Tuning a nanobody against the transcriptional regulator YhcF

The starting design is a nanobody that lays its three binding loops, CDR1 to CDR3, across loops and helices of YhcF, a GntR-family regulator from Dermacoccaceae. Every structure and change in binding described here is computed, not measured.

Target sequence: MFIPQRNAAVAGENAKVFTIDRESAQPTYEQICDQVAEGVRAGDFVVGSKLPTVRGLAADLRIAPGTVAKAYTELERSGLIVTRGRAGTFICAGQDTAAEELERAARELVVRVRRWNPARADVLAVVEQALKQDGIN

Starting nanobody: EVQLVESGGGLVQPGGSLRLSCVGSGRDLSFYLMGWYRQAPGQEPEFLARINNGGRAKYADSVKGRFTISRDLAKSTVYLQMDYLKPEDTAVYYCNAINPFSGENAWGQGTQVTVSS

Backbone model:
């Protein structure tokens, strides 16, 4: 009888699986946030995708519910998810929303630096260097 | 506990079509990755298709263009529409559900598809 228990890649297909590294210096709730965001960027979670309940995800990941609740709060604050009462929690931002996040981040940058009266060219050069260092083309 | 039950298999002539169904129960499967695999006698299992809860599908090259996976979240059901069937498609077809957070897999019992004149 064919039962490939835990090998999602047996037939040459990789399934994304969340991983929590309890030895990492990165807080667990941030690891959850990062992996949900990556799932959105990679297309694993699209607008309208339903996420587990806080308690369900905590059980699946074997972590405290409060940690998942903190992650969901942060994801909602950043606009990636929305809670619709009893209907559940859903992805509300997709790849198309990345442009909106870029615009928001750019405005925040400008607000934070304007009191120093930086030259336009200097601001652009610093941003371009940061993009190059992170491999963003 | 997740339970998956396949149906819709049978005997079909070359060039024909079949639609397989897989009904899931035991847990809310809306966030699960749902998929189809097949295994012919004496062969290794072969991935066919997978679909996420948003409807995004992925296919093996061997069936792309002929097979279509879909799901109905309200009915907890995933489908495999198989068109232009060939004798080489003869196999037992298995439904699969993967919890993307825990990594646990669930499998159905399989349904036989036979393509023969």
């Amino acid at each position: 009888m064919f039962i490939p228990q835990r090998n999602a890649a047996v037939a040459g297909e990789n399934a994304k699986v969340f991983t929590i590294d309890r030895e990492s210096a990165q807080p667990t709730y941030e690891q959850i946030c990062d992996q949900v965001a990556e799932g959105v960027r990679a297309g694993d979670f699209v607008v309208g995708s339903k996420l587990p309940t806080v308690r369900g995800l905590a059980a699946d990941l074997r972590i405290a519910p409060g940690t998942v609740a903190k992650a969901y709060t942060e994801l909602e604050r950043s606009g990636l998810i929305v809670t619709r009462g009893r209907a559940g929690t859903f992805i509300c931002a997709g790849q198309d929303t990345a442009a909106e996040e870029l615009e928001r981040a750019a405005r925040e940058l400008v607000v934070r630096v304007r009191r120093w009266n930086p030259a336009r060219a200097d601001v652009l050069a610093v941003v371009e260097q940061a993009l190059k260092q992170d491999g963003i083309n | 506990e997740v339970q998956l039950v396949e149906s819709g298999g049978g005997l079909v002539q070359p060039g024909g079509s079949l639609r397989l169904s897989c009904v899931g129960s035991g847990r809310d499967l809306s966030f699960y990755l749902m998929g189809w695999y097949r295994q012919a006698p004496g062969q290794e299992p072969e991935f066919l298709a997978r679909i996420n809860n948003g409807g995004r599908a992925k296919y093996a090259d061997s069936v792309k263009g002929r097979f279509t996976i879909s799901r109905d979240l309200a009915k907890s059901t995933v489908y495999l529409q198989m068109d232009y069937l060939k004798p080489e498609d003869t196999a037992v077809y298995y439904c699969n559900a993967i919890n993307p957070f825990s990594g646990e897999n669930a499998w159905g019992q399989g349904t036989q598809v036979t393509v023969s004149s």

Residues are numbered sequentially along each chain, without an antibody scheme. In CDR1, Arg27 and Asp28 form salt bridges with target Asp60 and Lys50, and Phe31 rests on target Pro52. CDR2 hydrogen-bonds to target Ala42, Gly43, Ser49 and Lys50. In CDR3, Phe101 nestles among target Phe18, Phe45, Pro52 and Leu57. Each candidate is made from, and compared with, the parent, meaning the best design so far.

If you make p.Asp28Ser and p.Arg56Gln in this binder, predicted binding falls sharply. Asp28 pairs with target Lys50, while Arg56 in CDR2 hydrogen-bonds to the backbone of target Ala42. Both charges disappear and no reliable pose emerges, but either mutation could be responsible.

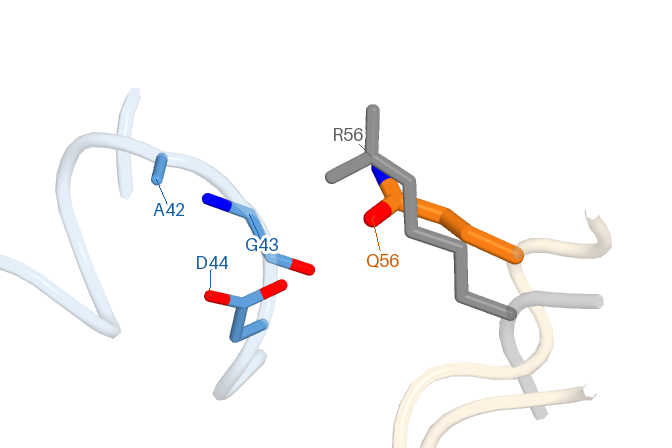
The p.Arg56Gln site beside target Ala42, Gly43 and Asp44, with the old side chain gray, the new one orange and target residues blue. These views use one predicted model apiece and draw its polar contacts as dashes; only those that persist from model to model count as bonds in the text.

The complex with the p.Gly54Ser variant is predicted to be far weaker than the parent's. Gly54, in CDR2, only grazes target Val46 and Ser49. With serine the placement becomes uncertain, suggesting little room for a side chain or a backbone turn that needs glycine.

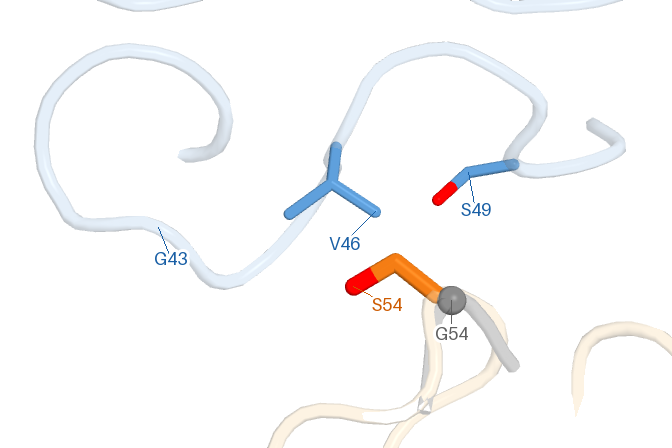
p.Gly54Ser, overlaid on the parent's pose, near target Gly43, Val46 and Ser49.

With p.Asp28Glu and p.Gly54Glu together, modelled binding is greatly diminished. The first lengthens the acid facing target Lys50; the second puts a charged side chain beside target Val46. There is no dependable pose, and the pairing hides their separate effects.

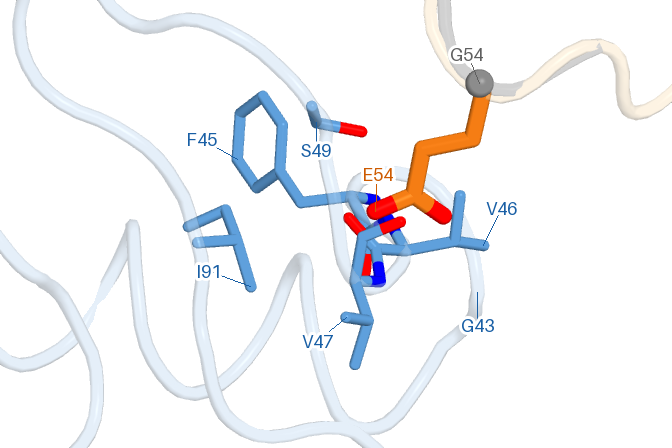
p.Gly54Glu, overlaid on the parent's pose, near target Phe45, Val46, Ser49 and Ile91.

Make p.Gly54Glu alone, and predicted binding again drops steeply, with no settled pose. This mutation is therefore enough to explain the previous result, which tells us little about Glu28.

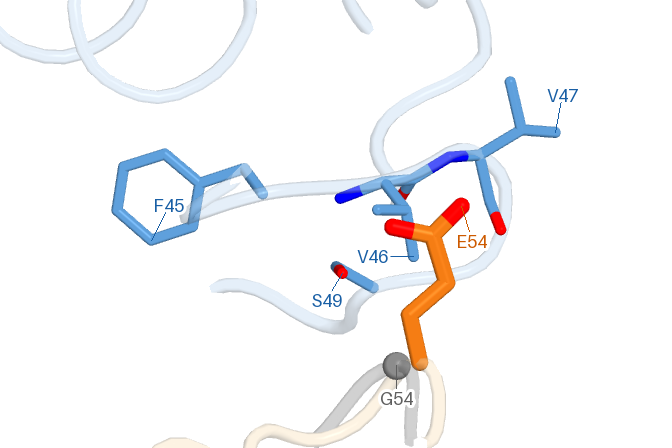
p.Gly54Glu, overlaid on the parent's pose, beside target Phe45, Val46, Val47 and Ser49.

The variant carrying p.Arg50Lys and p.Pro100Trp is expected to bind less tightly than the parent. Arg50 in CDR2 brushes target Asn14 and Ala15, and Pro100 in CDR3 shares a backbone hydrogen bond with target Phe18. Tryptophan may be too bulky, but neither mutation is isolated and the pose is unresolved.

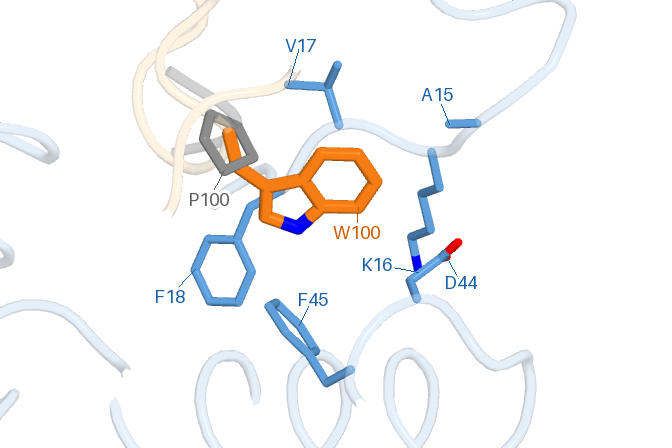
p.Pro100Trp near target Lys16, Val17, Phe18 and Phe45.

For p.Pro100Phe, predicted binding is roughly preserved. The backbone bond survives, and the ring adds packing against target Val17, Phe18 and Phe45. Elsewhere, binder Tyr37 and Arg50 settle against target Val10 and Ala15. Extra contacts need not bring an advantage, and the parent stays.

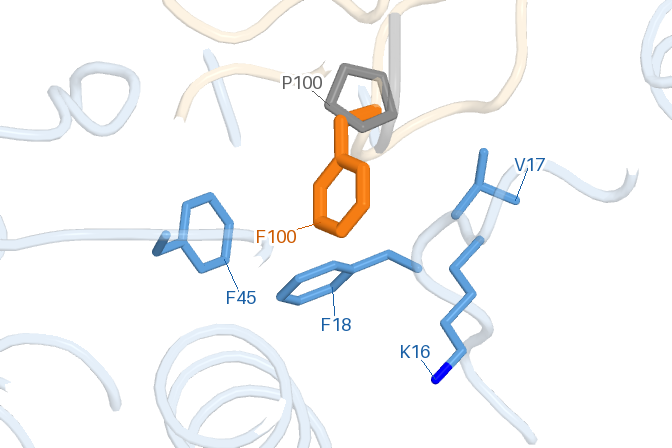
p.Pro100Phe with target Lys16, Val17, Phe18 and Phe45.

If you make p.Pro100Val, computed binding goes up. Valine keeps the backbone bond to target Phe18 without adding packing of its own, but the pose shifts. Binder Phe31 leaves target Pro52 for Phe45, Ser49 and Leu51, and Asp28 loses its salt bridge. Valine's preference for an extended backbone may help the loop reseat. This candidate becomes the parent.

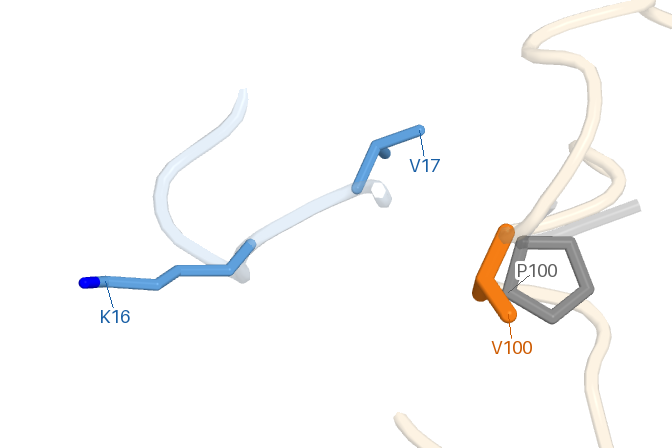
p.Pro100Val beside target Lys16 and Val17.

The complex with the p.Lys58Arg and p.Phe101Trp variant is predicted to be much weaker. In the parent, Lys58 of CDR2 leans on target Asn14, and Phe101 fits among target Phe18, Pro52, Leu57 and Leu61. The larger ring could overfill that pocket, though with two mutations and no credible pose this remains a guess.

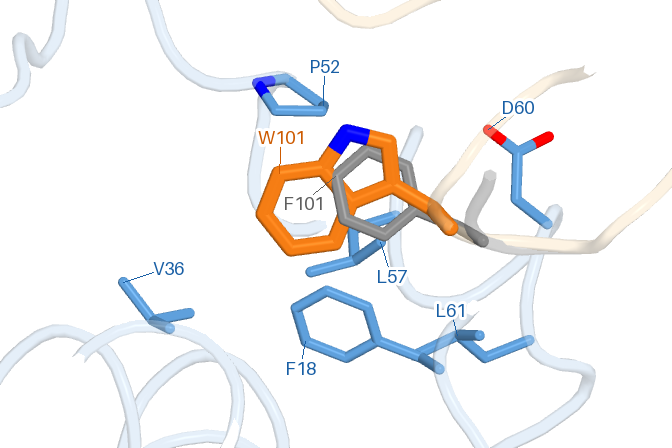
p.Phe101Trp among target Phe18, Pro52, Leu57 and Leu61.

With p.Val100Ile, modelled binding is enhanced. Isoleucine keeps valine's branched shape and the bond to target Phe18, adds a backbone bond to Val17, and packs against Val17 and Phe45. Its extra carbon plausibly helps it reach this hydrophobic patch. Binder Phe31 and Ile98 gain packing too, while Lys58 leaves target Asn14 and Glu104 loses a salt bridge to target Arg62. Ile100 is carried forward.

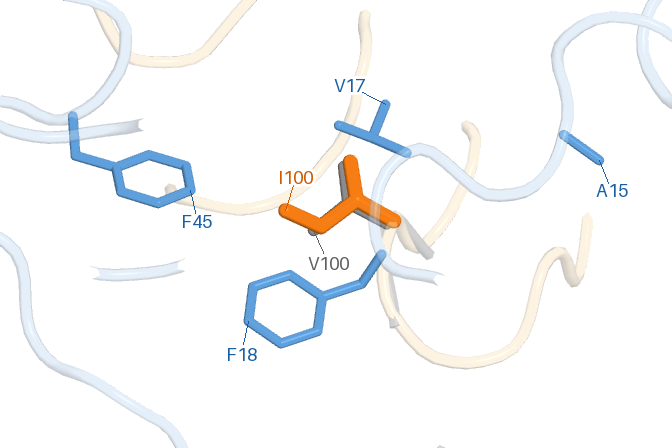
p.Val100Ile with target Ala15, Val17, Phe18 and Phe45.

Introduce p.Phe101Met, and predicted binding plunges. Phe101 contacts target Phe18, Pro52, Leu57, Asp60 and Leu61, whereas methionine yields no trustworthy pose. Being hydrophobic seems insufficient; the pocket probably prefers a flat, rigid ring to a flexible chain.

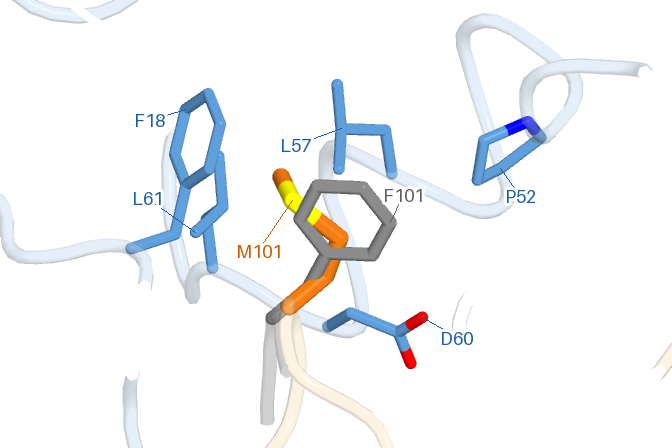
p.Phe101Met, overlaid on the parent's pose, among target Phe18, Pro52, Leu57 and Leu61.

The p.Gly54Ala and p.Asn99Ala variant is expected to bind far less tightly than the parent. Gly54 now makes a backbone hydrogen bond with target Asp44, and Asn99 in CDR3 hydrogen-bonds to target Asp60. One alanine may crowd a close approach while the other removes a polar partner. The pose is uncertain, as is each mutation's share.

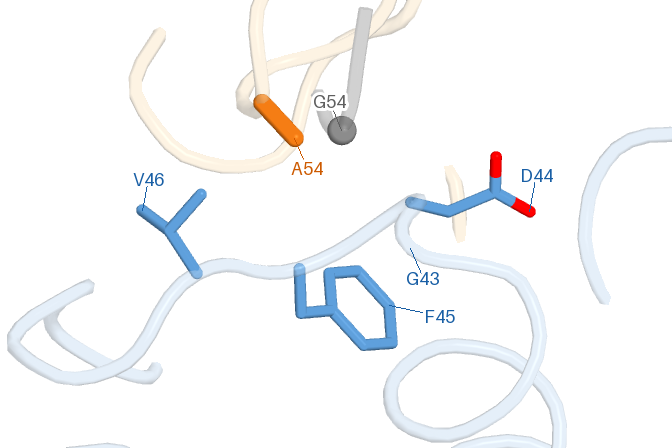
p.Gly54Ala beside target Gly43, Asp44, Phe45 and Val46.

For p.Gly54Lys, computed binding is severely diminished, and no clear pose is found. A positive charge might seem suited to target Asp44, but small polar, acidic and basic replacements have now fared alike. Glycine's size or backbone freedom is the likelier requirement.

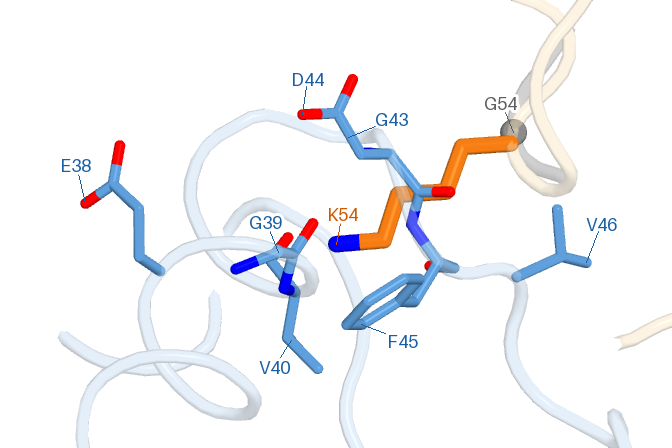
p.Gly54Lys, overlaid on the parent's pose, near target Gly43, Asp44, Phe45 and Val46.

If you make p.Asp28Glu and p.Arg56Lys, predicted binding rises. The longer Glu28 lies against target Lys50, which Asp28 had come to only skim. Lys56 keeps arginine's hydrogen bond to target Ala42 and salt bridge to Asp44, and also packs against Asp44. Binder Glu44 loses a salt bridge with target Arg6, and Phe101 loses contact with target Asp60. Closer fit with unchanged charges may explain the gain, which belongs to the pair. Both enter the parent.

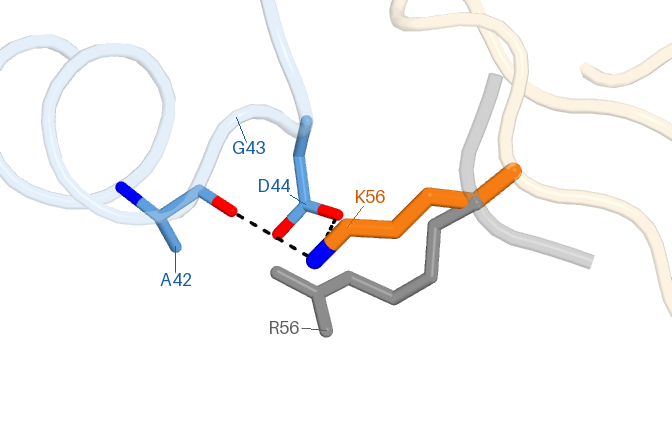
p.Arg56Lys with target Ala42, Gly43 and Asp44.

The complex with the p.Asn99Leu variant is modelled as far weaker than the parent's. Leucine resembles asparagine in size but cannot offer a side-chain hydrogen bond to target Asp60. No convincing pose remains, consistent with that acid needing a polar neighbor.

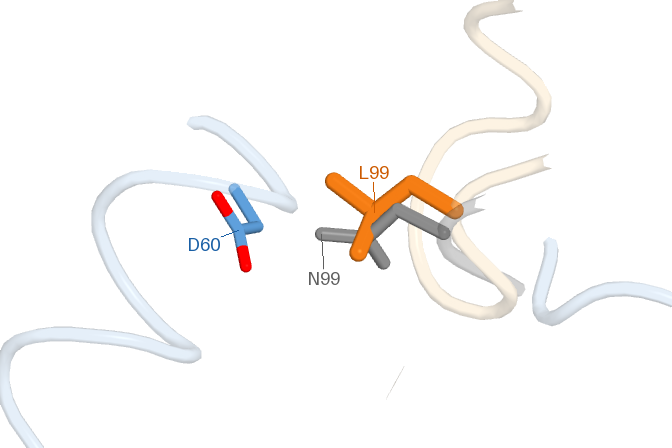
p.Asn99Leu beside target Asp60.

With p.Arg50Tyr, predicted binding is essentially preserved. Where arginine only skirts target Ala11, Asn14 and Ala15, tyrosine packs against Val10 and Asn14 and hydrogen-bonds to the Asn14 backbone. Binder Glu28 meanwhile slips off target Lys50, perhaps offsetting these contacts. The parent keeps Arg50.

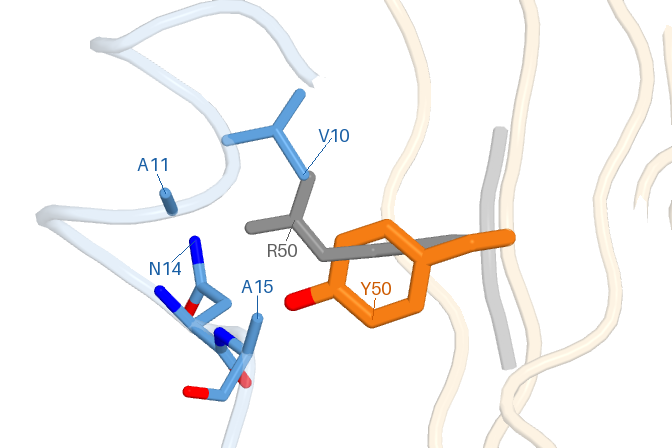
p.Arg50Tyr with target Val10, Ala11, Asn14 and Ala15.

Make p.Ser30Thr and p.Phe101Asn, and expected binding goes far down. Ser30 in CDR1 hardly meets target Ser49 and Lys50, whereas Phe101 occupies the hydrophobic pocket. A small polar amide there is the likelier cause, although the mutations are not separated and the pose is unreliable.

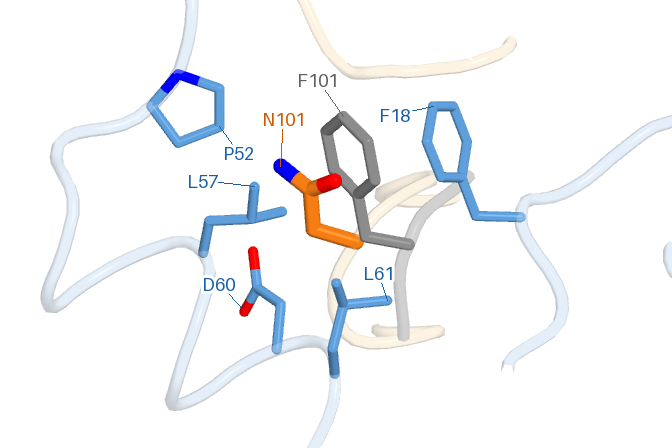
p.Phe101Asn, overlaid on the parent's pose, among target Phe18, Pro52, Leu57 and Leu61.

The p.Arg50Pro and p.Ile98Leu variant is predicted to bind much less tightly. Arg50 touches the target only lightly and Ile98 in CDR3 has no persistent contact, so lost contacts do not explain the absence of a firm pose. Proline may distort the strand leading into the CDR2 loop.

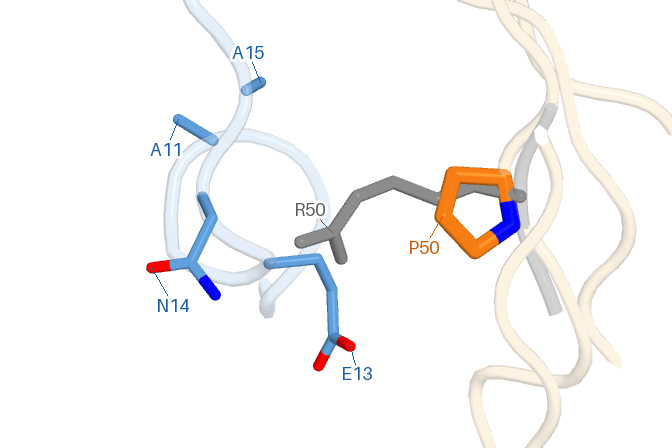
p.Arg50Pro near target Ala11, Glu13, Asn14 and Ala15.

For p.Phe31Ile, modelled binding is greatly diminished. The CDR1 ring spans target Phe45, Ser49, Lys50, Leu51 and Ile91, but isoleucine reaches only Pro52. The pose shifts and binder Lys56 stops packing against target Asp44. New contacts from binder Ser30, Phe47 and Phe101 apparently cannot replace the broad aromatic surface.

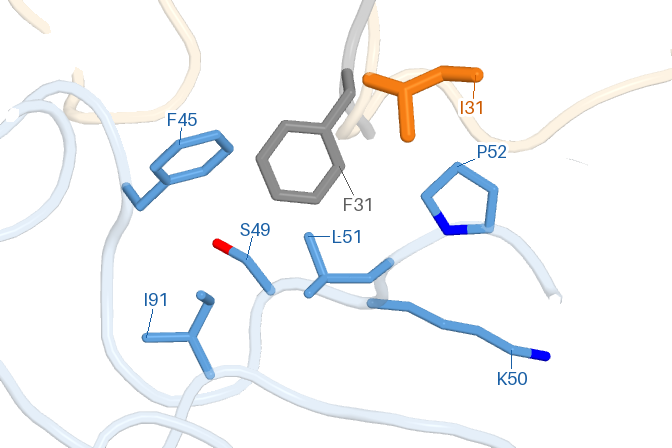
p.Phe31Ile with target Phe45, Ser49, Lys50, Leu51, Pro52 and Ile91.

The best design overall carries p.Asp28Glu, p.Arg56Lys and p.Pro100Ile. Its predicted binding is far better than the starting design's, and its modelled interface is moderately confident.

Final nanobody: EVQLVESGGGLVQPGGSLRLSCVGSGRELSFYLMGWYRQAPGQEPEFLARINNGGKAKYADSVKGRFTISRDLAKSTVYLQMDYLKPEDTAVYYCNAINIFSGENAWGQGTQVTVSS

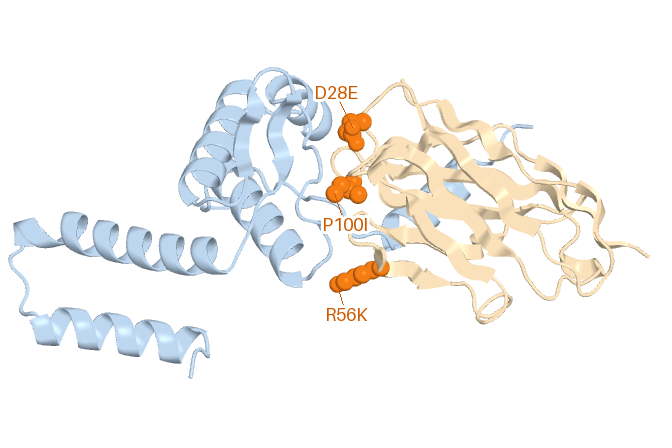
The whole final complex, with the target pale blue, the binder pale orange and the side chains that differ from the start as orange spheres.

Against this target, the predictions favor phenylalanine at two binder positions: 101, in the pocket of target Phe18, Pro52, Leu57 and Leu61, and 31, across target Phe45, Ser49 to Leu51 and Ile91. At position 100 they favor a branched hydrophobic residue, best of all isoleucine, pairing its backbone with target Phe18 and packing against Val17 and Phe45. Around these, they favor Gly54 against target Asp44, hydrogen-bonding Asn99 facing target Asp60, and the combination of Glu28 and Lys56 beside target Lys50 and Asp44. They argue against adding a side chain at 54, making 99 hydrophobic, or trading either phenylalanine for a nonaromatic residue, and they show no advantage for phenylalanine at 100 or tyrosine at 50.